# Designing a minibinder against a DUF1476 domain-containing protein

The target is a DUF1476 domain-containing protein from Micavibrio aeruginosavorus: MSNINDREKAFETKYALDQEVMFRIEARAAKLFGLWLAEQAGMSSEDASKYAAGVVSANLDEPGFEDVKRAVRPLIAEKSLPVTEHMMDTQIDHFMEIARVQITEEKK

The starting design is an 86-residue minibinder: SEERRRELEDRLLRLAYEARRSARRAGAPADARRAARQVLKFVAALFPDEPPSVSDRDIREALDRLARLMPSLRRRVEEIIRVMDR

Here is the predicted structure of the unmutated complex.
């Protein structure tokens, strides 16, 4: 039966699955971005991992990466890192593409 | 042990997605949002393939708190705990 209710249910199911995959891509990208920024700040490998985990957890409240950018601005200011808002956007886009490839090539 | 770890990662990611989705809905209590954030932090500790920075005890405490604050997630939390106990 292909009526409006069947189409709406199929669309909602596909939309939910697409959002879960996008969530995984976003989480991976946020971690990679946090690790990159921690390296700019000269952190040890252990400290970098802890920092990146905090960055991933910040991407909870708002769509996109505004929570992530807000969370990392204190580090940029404290360490006087040469990282602009444009550079953050550029690096986030870069890591989103890397994450997309990694997630889609990981077998389940 | 690698298979168990990947199963835990997959289940934790799915739980984190559902917790974030629930926490973004209007009226989510601050404690529930904090519990969801902690689950996201555990997921981040598993990616990339690095030793976890948190103990199983810490993970269980956060999962129990999340299940109390978001009862709709209790079944998923219980499934994860069963995998952890294998």
């Amino acid at each position: 039966m292909s009526n409006i209710n069947d189409r709406e249910k199929a669309f909602e199911t596909k939309y939910a699955l697409d959002q879960e995959v996008m969530f995984r891509i976003e989480a991976r990208a946020a971690k990679l971005f946090g690790l990159w920024l921690a390296e700019q700040a000269g952190m040890s490998s252990e400290d970098a991992s802890k920092y990146a985990a905090g960055v991933v957890s910040a991407n909870l409240d708002e769509p996109g990466f505004e929570d992530v950018k807000r969370a990392v601005r204190p580090l940029i200011a404290e360490k006087s890192l040469p990282v602009t808002e444009h550079m953050m956007d550029t690096q986030i886009d870069h890591f989103m593409e890397i994450a997309r490839v990694q997630i889609t090539e990981e077998k389940k | 042990s690698e298979e168990r770890r990947r199963e835990l990662e997959d289940r934790l990611l799915r739980l984190a997605y559902e917790a974030r989705r629930s926490a973004r809905r209007a009226g989510a209590p601050a404690d529930a949002r904090r519990a969801a954030r902690q689950v996201l932090k555990f997921v981040a500790a598993l990616f990339p393939d690095e030793p976890p920075s948190v103990s199983d005890r810490d993970i269980r405490e956060a999962l129990d708190r999340l299940a109390r604050l978001m009862p709709s997630l209790r079944r998923r939390v219980e499934e994860i705990i069963r995998v952890m106990d294998r």

The site is mostly helical, mixing hydrophobic target residues such as Phe23, Val56 and Leu60 with charged ones such as Glu20, Arg24, Arg28, Lys31 and Asp61. All structures and outcomes here are computed predictions, untested by experiment. Each variant changes the running best and is compared with it.

## Glu9Tyr

Q: The model cannot place the starting design reliably, so Glu9, in the binder's first helix, has no known partner. What does tyrosine do here?

A: Predicted binding is stronger, and Tyr9 is carried forward. It hydrogen-bonds to target Arg28, and its ring may offer a broader docking surface than glutamate.

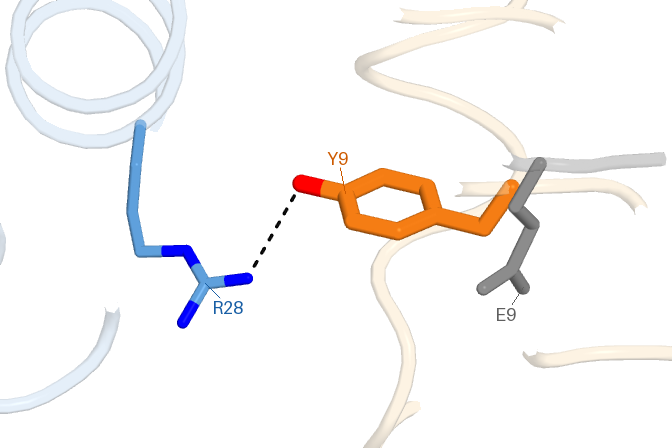
Glu9Tyr beside target Arg28, with the old side chain gray, the new one orange and target residues blue. In every panel, a dashed line is a polar contact in that particular model; the text follows the consensus of the predictions, so the two can differ.

## Ala23Ile and Lys41Gly

Q: Binder Ala23, in the first helix, grazes target Leu60, while binder Lys41, in the second, rests against target Ala53. What if they become isoleucine and glycine?

A: The pair ranks higher, and both changes stay. Ile23 now leans on target Leu60, and Gly41 only brushes target Ala53 and Ser57. Added hydrophobic contact or reduced crowding could be responsible; this variant cannot separate them.

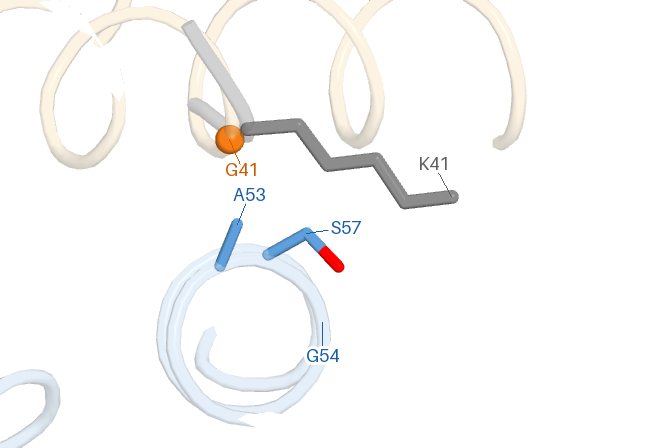
Lys41Gly with target Ala53, Gly54 and Ser57.

## Tyr17Arg and Leu40Lys

Q: Binder Tyr17, in the first helix, lies against target Gln19 and Phe23. Binder Leu40, in the second, meets target Phe23, Val56 and Ser57. Can both take positive charges?

A: The variant is far less likely to bind, by the model, and is dropped. No reliable binding arrangement emerges. Lysine seems ill-suited to Leu40's largely hydrophobic surroundings, but either change could be at fault.

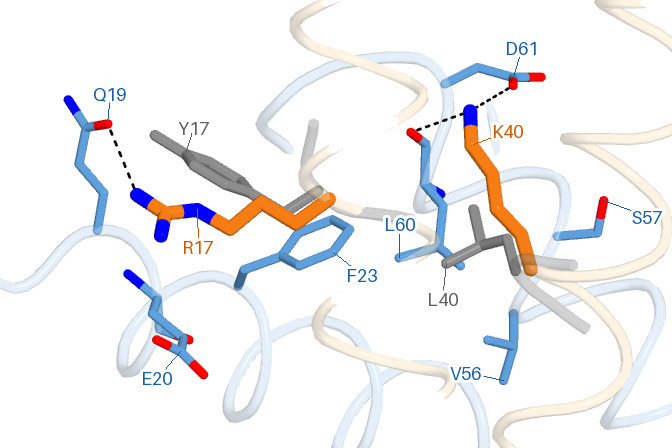
Tyr17Arg and Leu40Lys with target Gln19, Phe23, Val56 and Ser57.

## Tyr17Arg

Q: What if arginine replaces binder Tyr17, against target Gln19 and Phe23, with Leu40 left alone?

A: Predicted binding is about the same, so tyrosine remains. Arg17 hydrogen-bonds to target Gln19 and lies along Gln19, Glu20 and Phe23, its long chain apparently standing in for the ring. This points to Leu40Lys as the likely cause of the previous collapse.

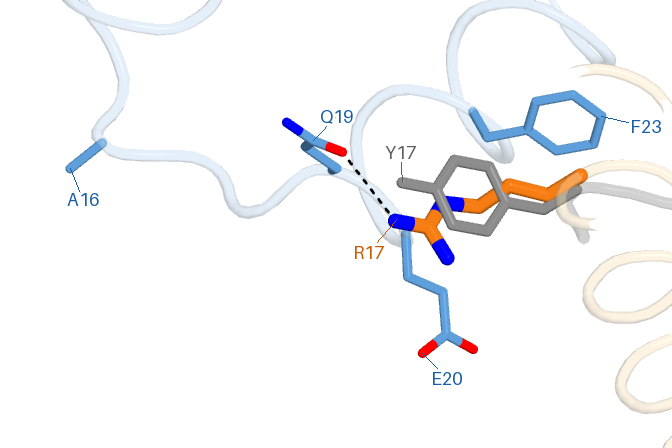
Tyr17Arg with target Gln19, Glu20 and Phe23.

## Arg20Leu

Q: Binder Arg20, in the first helix, touches target Phe23 and Leu60 and forms a salt bridge with Glu26. How does a purely hydrophobic leucine compare?

A: It underperforms in silico and is set aside. Leu20 keeps the contacts with target Phe23 and Leu60 but has no polar tip, which suggests that hydrophobic contact is only part of this position's job.

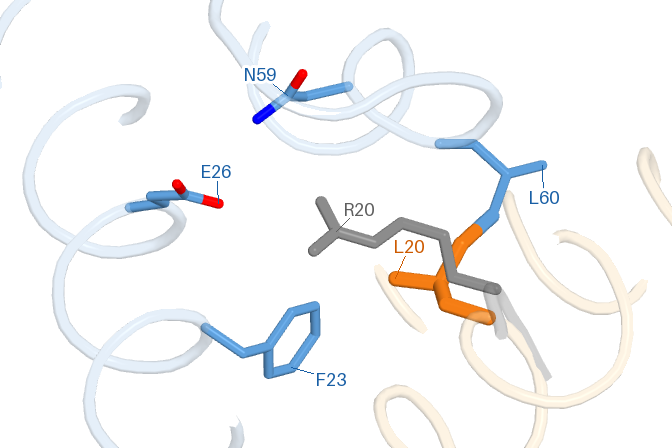
Arg20Leu with target Phe23, Glu26 and Leu60.

## Arg20Asn

Q: What if binder Arg20, with its reach to target Phe23, Glu26 and Leu60, becomes a short, neutral, polar asparagine?

A: The ranking hardly moves, and arginine stays. Asn20 touches target Phe23 and hydrogen-bonds to the Leu60 backbone. Binder Arg24 loses its backbone bonds to target Leu60, Asp61 and Glu62, while binder Asp10 and Leu40 gain contacts. These trades may cancel, and the salt bridge appears dispensable.

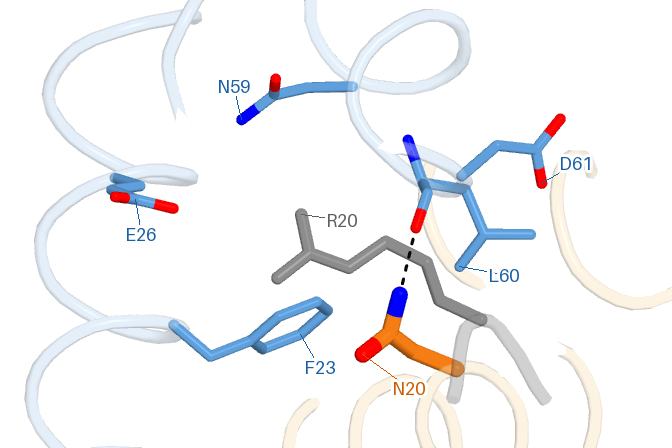
Arg20Asn with target Phe23, Glu26 and Leu60.

## Tyr17Phe

Q: Binder Tyr17 sits against target Gln19 and Phe23. What follows from removing its hydroxyl?

A: By the model, this variant is more likely to bind, and it becomes the running best. Phe17 keeps both neighbours and adds target Glu20, although binder Arg24 loses its bond to the target Asp61 backbone. The plain ring may settle more snugly.

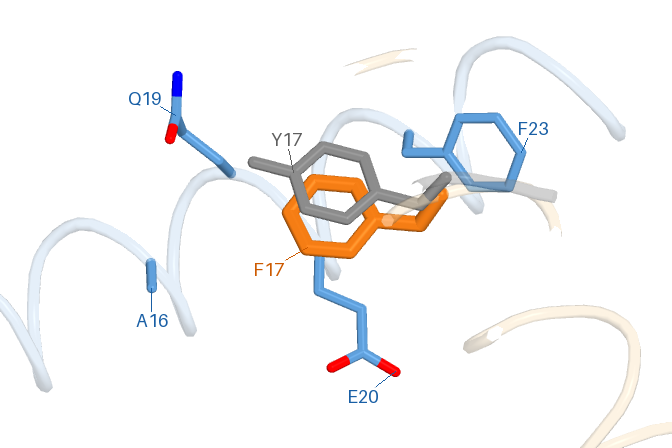
Tyr17Phe with target Gln19, Glu20 and Phe23.

## Ala44Leu

Q: Binder Ala44, in the second helix, nestles against target Ala53 and Val56 and makes a backbone hydrogen bond with Lys31. What does a larger leucine do?

A: Predicted binding is much weaker, so alanine stays. Leu44 touches target Lys31, Ala52 and Ala53, but the hydrogen bond disappears, and binder Arg33 and Ala36 leave target Leu60. The extra bulk probably displaces the helix.

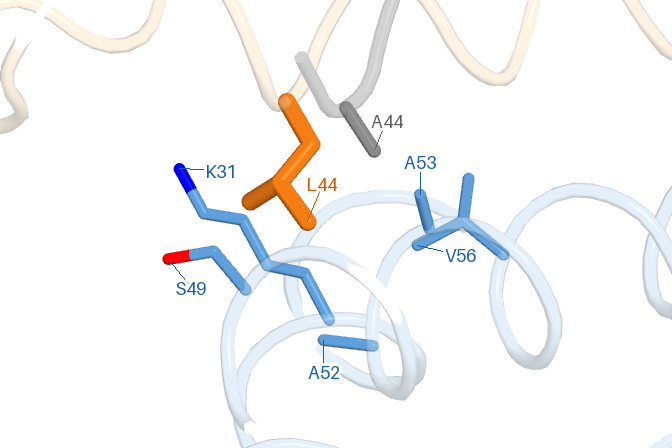
Ala44Leu with target Lys31, Ala52, Ala53 and Val56.

## Ala44Leu and Phe47Asp

Q: Binder Phe47, in a loop, rests on target Arg28 and Lys31. What if it becomes aspartate while leucine again replaces Ala44, beside target Lys31, Ala53 and Val56?

A: This pair ranks far lower and is discarded. Asp47 forms a salt bridge with target Arg28, while Leu44 touches Val56 and again lacks the Lys31 bond. Since Ala44Leu alone is so costly, aspartate's own effect is unclear.

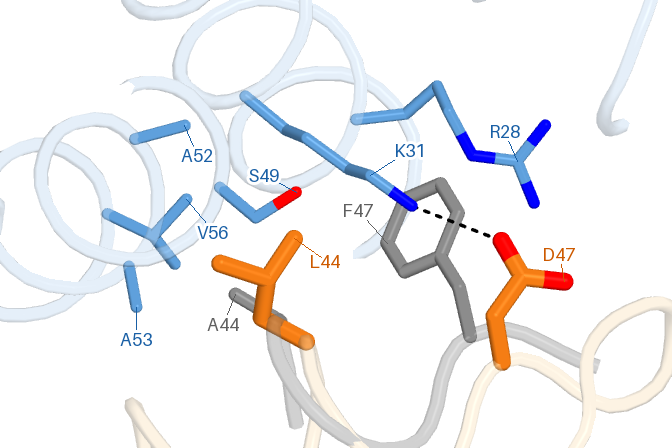
Ala44Leu and Phe47Asp with target Arg28, Lys31 and Val56.

## Ala16Phe

Q: Binder Ala16, in the first helix, touches target Phe23. How does an aromatic ring fare in its place?

A: It underperforms badly in silico and is not kept. Phe16 reaches target Phe23 and Leu60, but binder Arg33 and Ala36 lose Leu60, and binder Glu50 loses its salt bridge with target Lys31. The ring may wedge the surfaces apart.

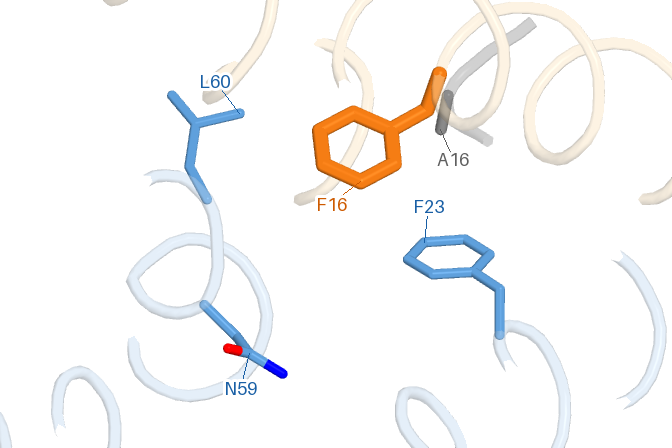
Ala16Phe with target Phe23 and Leu60.

## Arg14Gly

Q: Binder Arg14, in the first helix, forms a salt bridge with target Glu20 but also sits near the like charge of target Arg24. What happens without its side chain?

A: The variant ranks lower, and arginine remains. Gly14 scarcely reaches either residue. The salt bridge probably outweighs the repulsion, and glycine may also loosen the helix.

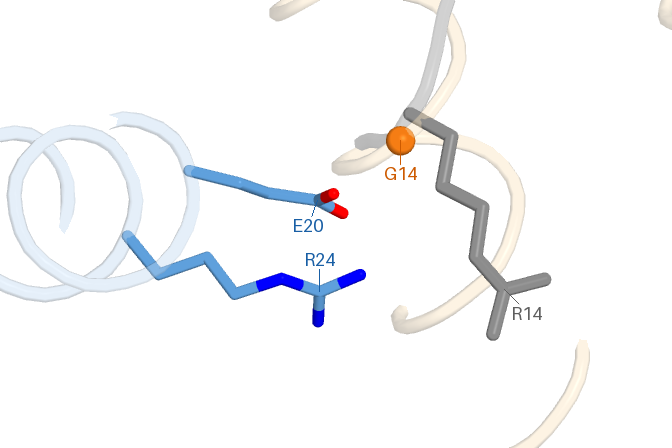
Arg14Gly with target Glu20 and Arg24.

## Leu40Glu

Q: Binder Leu40 contacts target Phe23, Val56 and Ser57. What about a negative charge here?

A: Binding becomes far less likely, by the model, and leucine stays. As with the lysine-containing variant, the binder cannot be placed reliably. Burying either charge against this patch probably costs too much lost hydration.

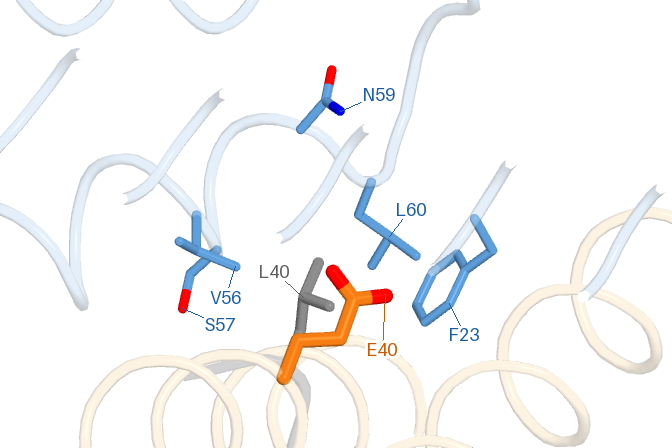
Leu40Glu with target Phe23, Val56 and Ser57.

## Phe17Trp and Arg20Lys

Q: Binder Phe17 touches target Gln19, Glu20 and Phe23, and binder Arg20 engages target Phe23, Glu26 and Leu60. How do their relatives tryptophan and lysine compare?

A: Predicted binding weakens, and neither is adopted. Trp17 keeps the same neighbours, while Lys20 lacks the salt bridge to target Glu26. Binder Tyr9 regains a bond to target Arg28 that had lapsed, but binder Arg24 loses its backbone bonds to target Leu60 and Glu62. Neither change can be singled out.

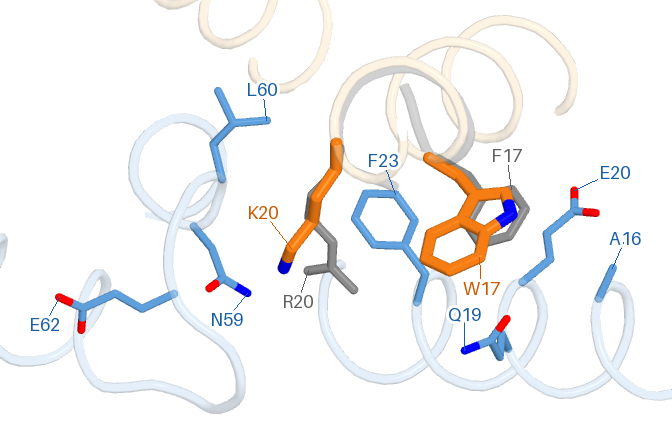
Phe17Trp and Arg20Lys with target Gln19, Glu20, Phe23 and Leu60.

## Arg20Asn alongside Phe17

Q: Binder Arg20 still engages target Phe23, Glu26 and Leu60. What does asparagine do now that the running best carries Phe17?

A: This time it ranks lower and is dropped. Asn20 again bonds to the target Leu60 backbone, and binder Arg24 again loses backbone bonds. Binder Glu50 gains a bond to target Ser49, but binder Ile23 slips off target Leu60. The trades differ, so a change's effect seems to depend on its surroundings.

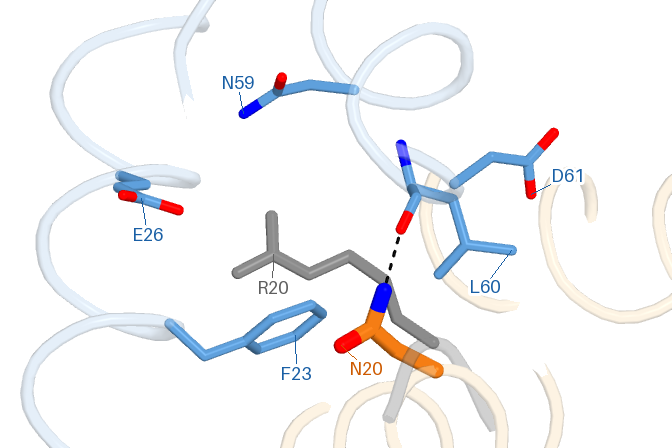
Arg20Asn with target Phe23, Glu26 and Leu60.

## Arg37Tyr

Q: Binder Arg37, in the second helix, lies along target Ser57 and Leu60 and forms a salt bridge with Asp61. Can tyrosine take over?

A: Predicted binding is far weaker, so Arg37 is retained. Tyr37 hydrogen-bonds to target Asp61 and Ser57 and touches Leu60, but binder Ile23, Arg33 and Ala36 all lose Leu60. A rigid, neutral ring seems a poor substitute for a flexible, charged chain.

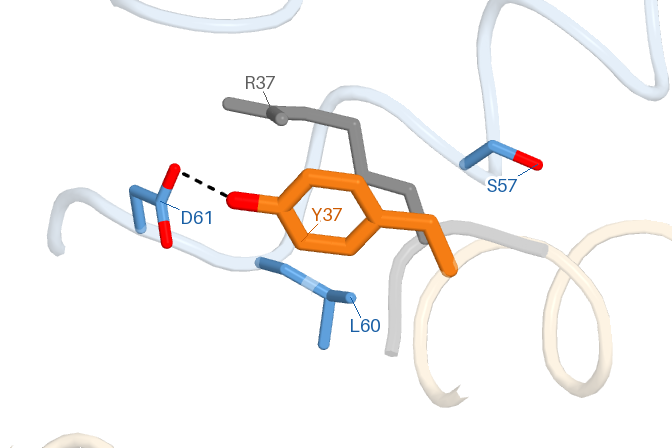
Arg37Tyr with target Ser57, Leu60 and Asp61.

## Val43Ala and Phe47Tyr

Q: Binder Val43, in the second helix, has no lasting contact with the target, while binder Phe47 rests on target Arg28 and Lys31. What if they become alanine and tyrosine?

A: The pair outperforms the running best by a wide margin in silico, and both are kept. Ala43 still has no consistent partner, and Tyr47 makes a backbone hydrogen bond with target Lys31. Binder Tyr9, Asp10 and Arg20 gain hydrogen bonds to target Arg28, Arg24 and Leu60, respectively. The Glu26 salt bridge goes, as do contacts from binder Leu13 to target Phe23 and binder Ile23 to target Leu60. The binder may have reseated, but neither change can take sole credit.

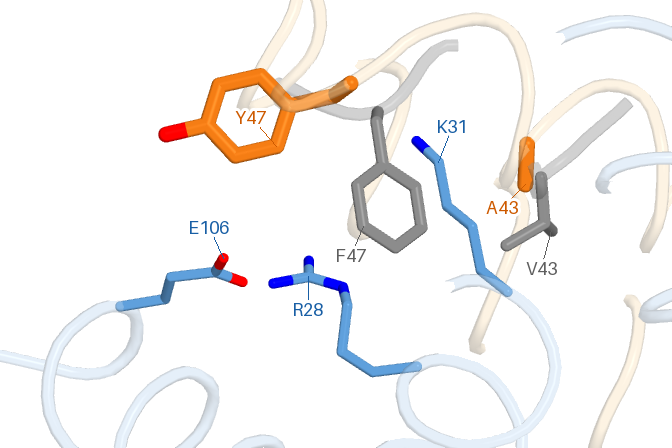
Val43Ala and Phe47Tyr with target Arg28, Lys31 and Glu106.

## The overall best

The best design carries Glu9Tyr, Tyr17Phe, Ala23Ile, Lys41Gly, Val43Ala and Phe47Tyr. It ranks far higher than the start, and its modelled interface is confident.

Its sequence is: SEERRRELYDRLLRLAFEARRSIRRAGAPADARRAARQVLGFAAALYPDEPPSVSDRDIREALDRLARLMPSLRRRVEEIIRVMDR

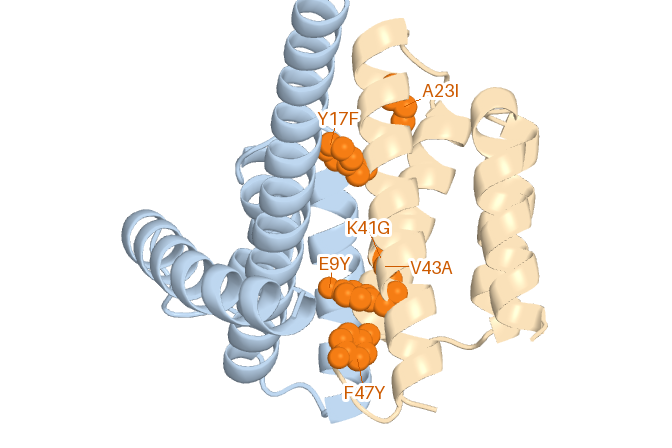
The final complex, with the target pale blue, the binder pale orange and side chains that differ from the start as orange spheres.

## What this target wants

The predictions favor a hydrophobic centre over target Phe23, Val56 and Leu60, covered by binder Leu40 and a plain aromatic ring at binder position 17. Close-fitting binder positions 16 and 44 do best as small alanines.

Around that centre, they favor polar partners: binder Arg14 for target Glu20, binder Arg37 for target Asp61, and binder Tyr9 for target Arg28. Binder position 20 suits arginine, whose tip finally hydrogen-bonds to the target backbone at Asn59, Leu60 and Glu62. Binder Ile23 with Gly41, and Ala43 with Tyr47, are supported only as pairs.

By the model, the changes to avoid are charge at binder position 40, bulk at 16 or 44, and loss of the arginines at 14, 20 and 37. A new local contact may not pay for those it disturbs elsewhere.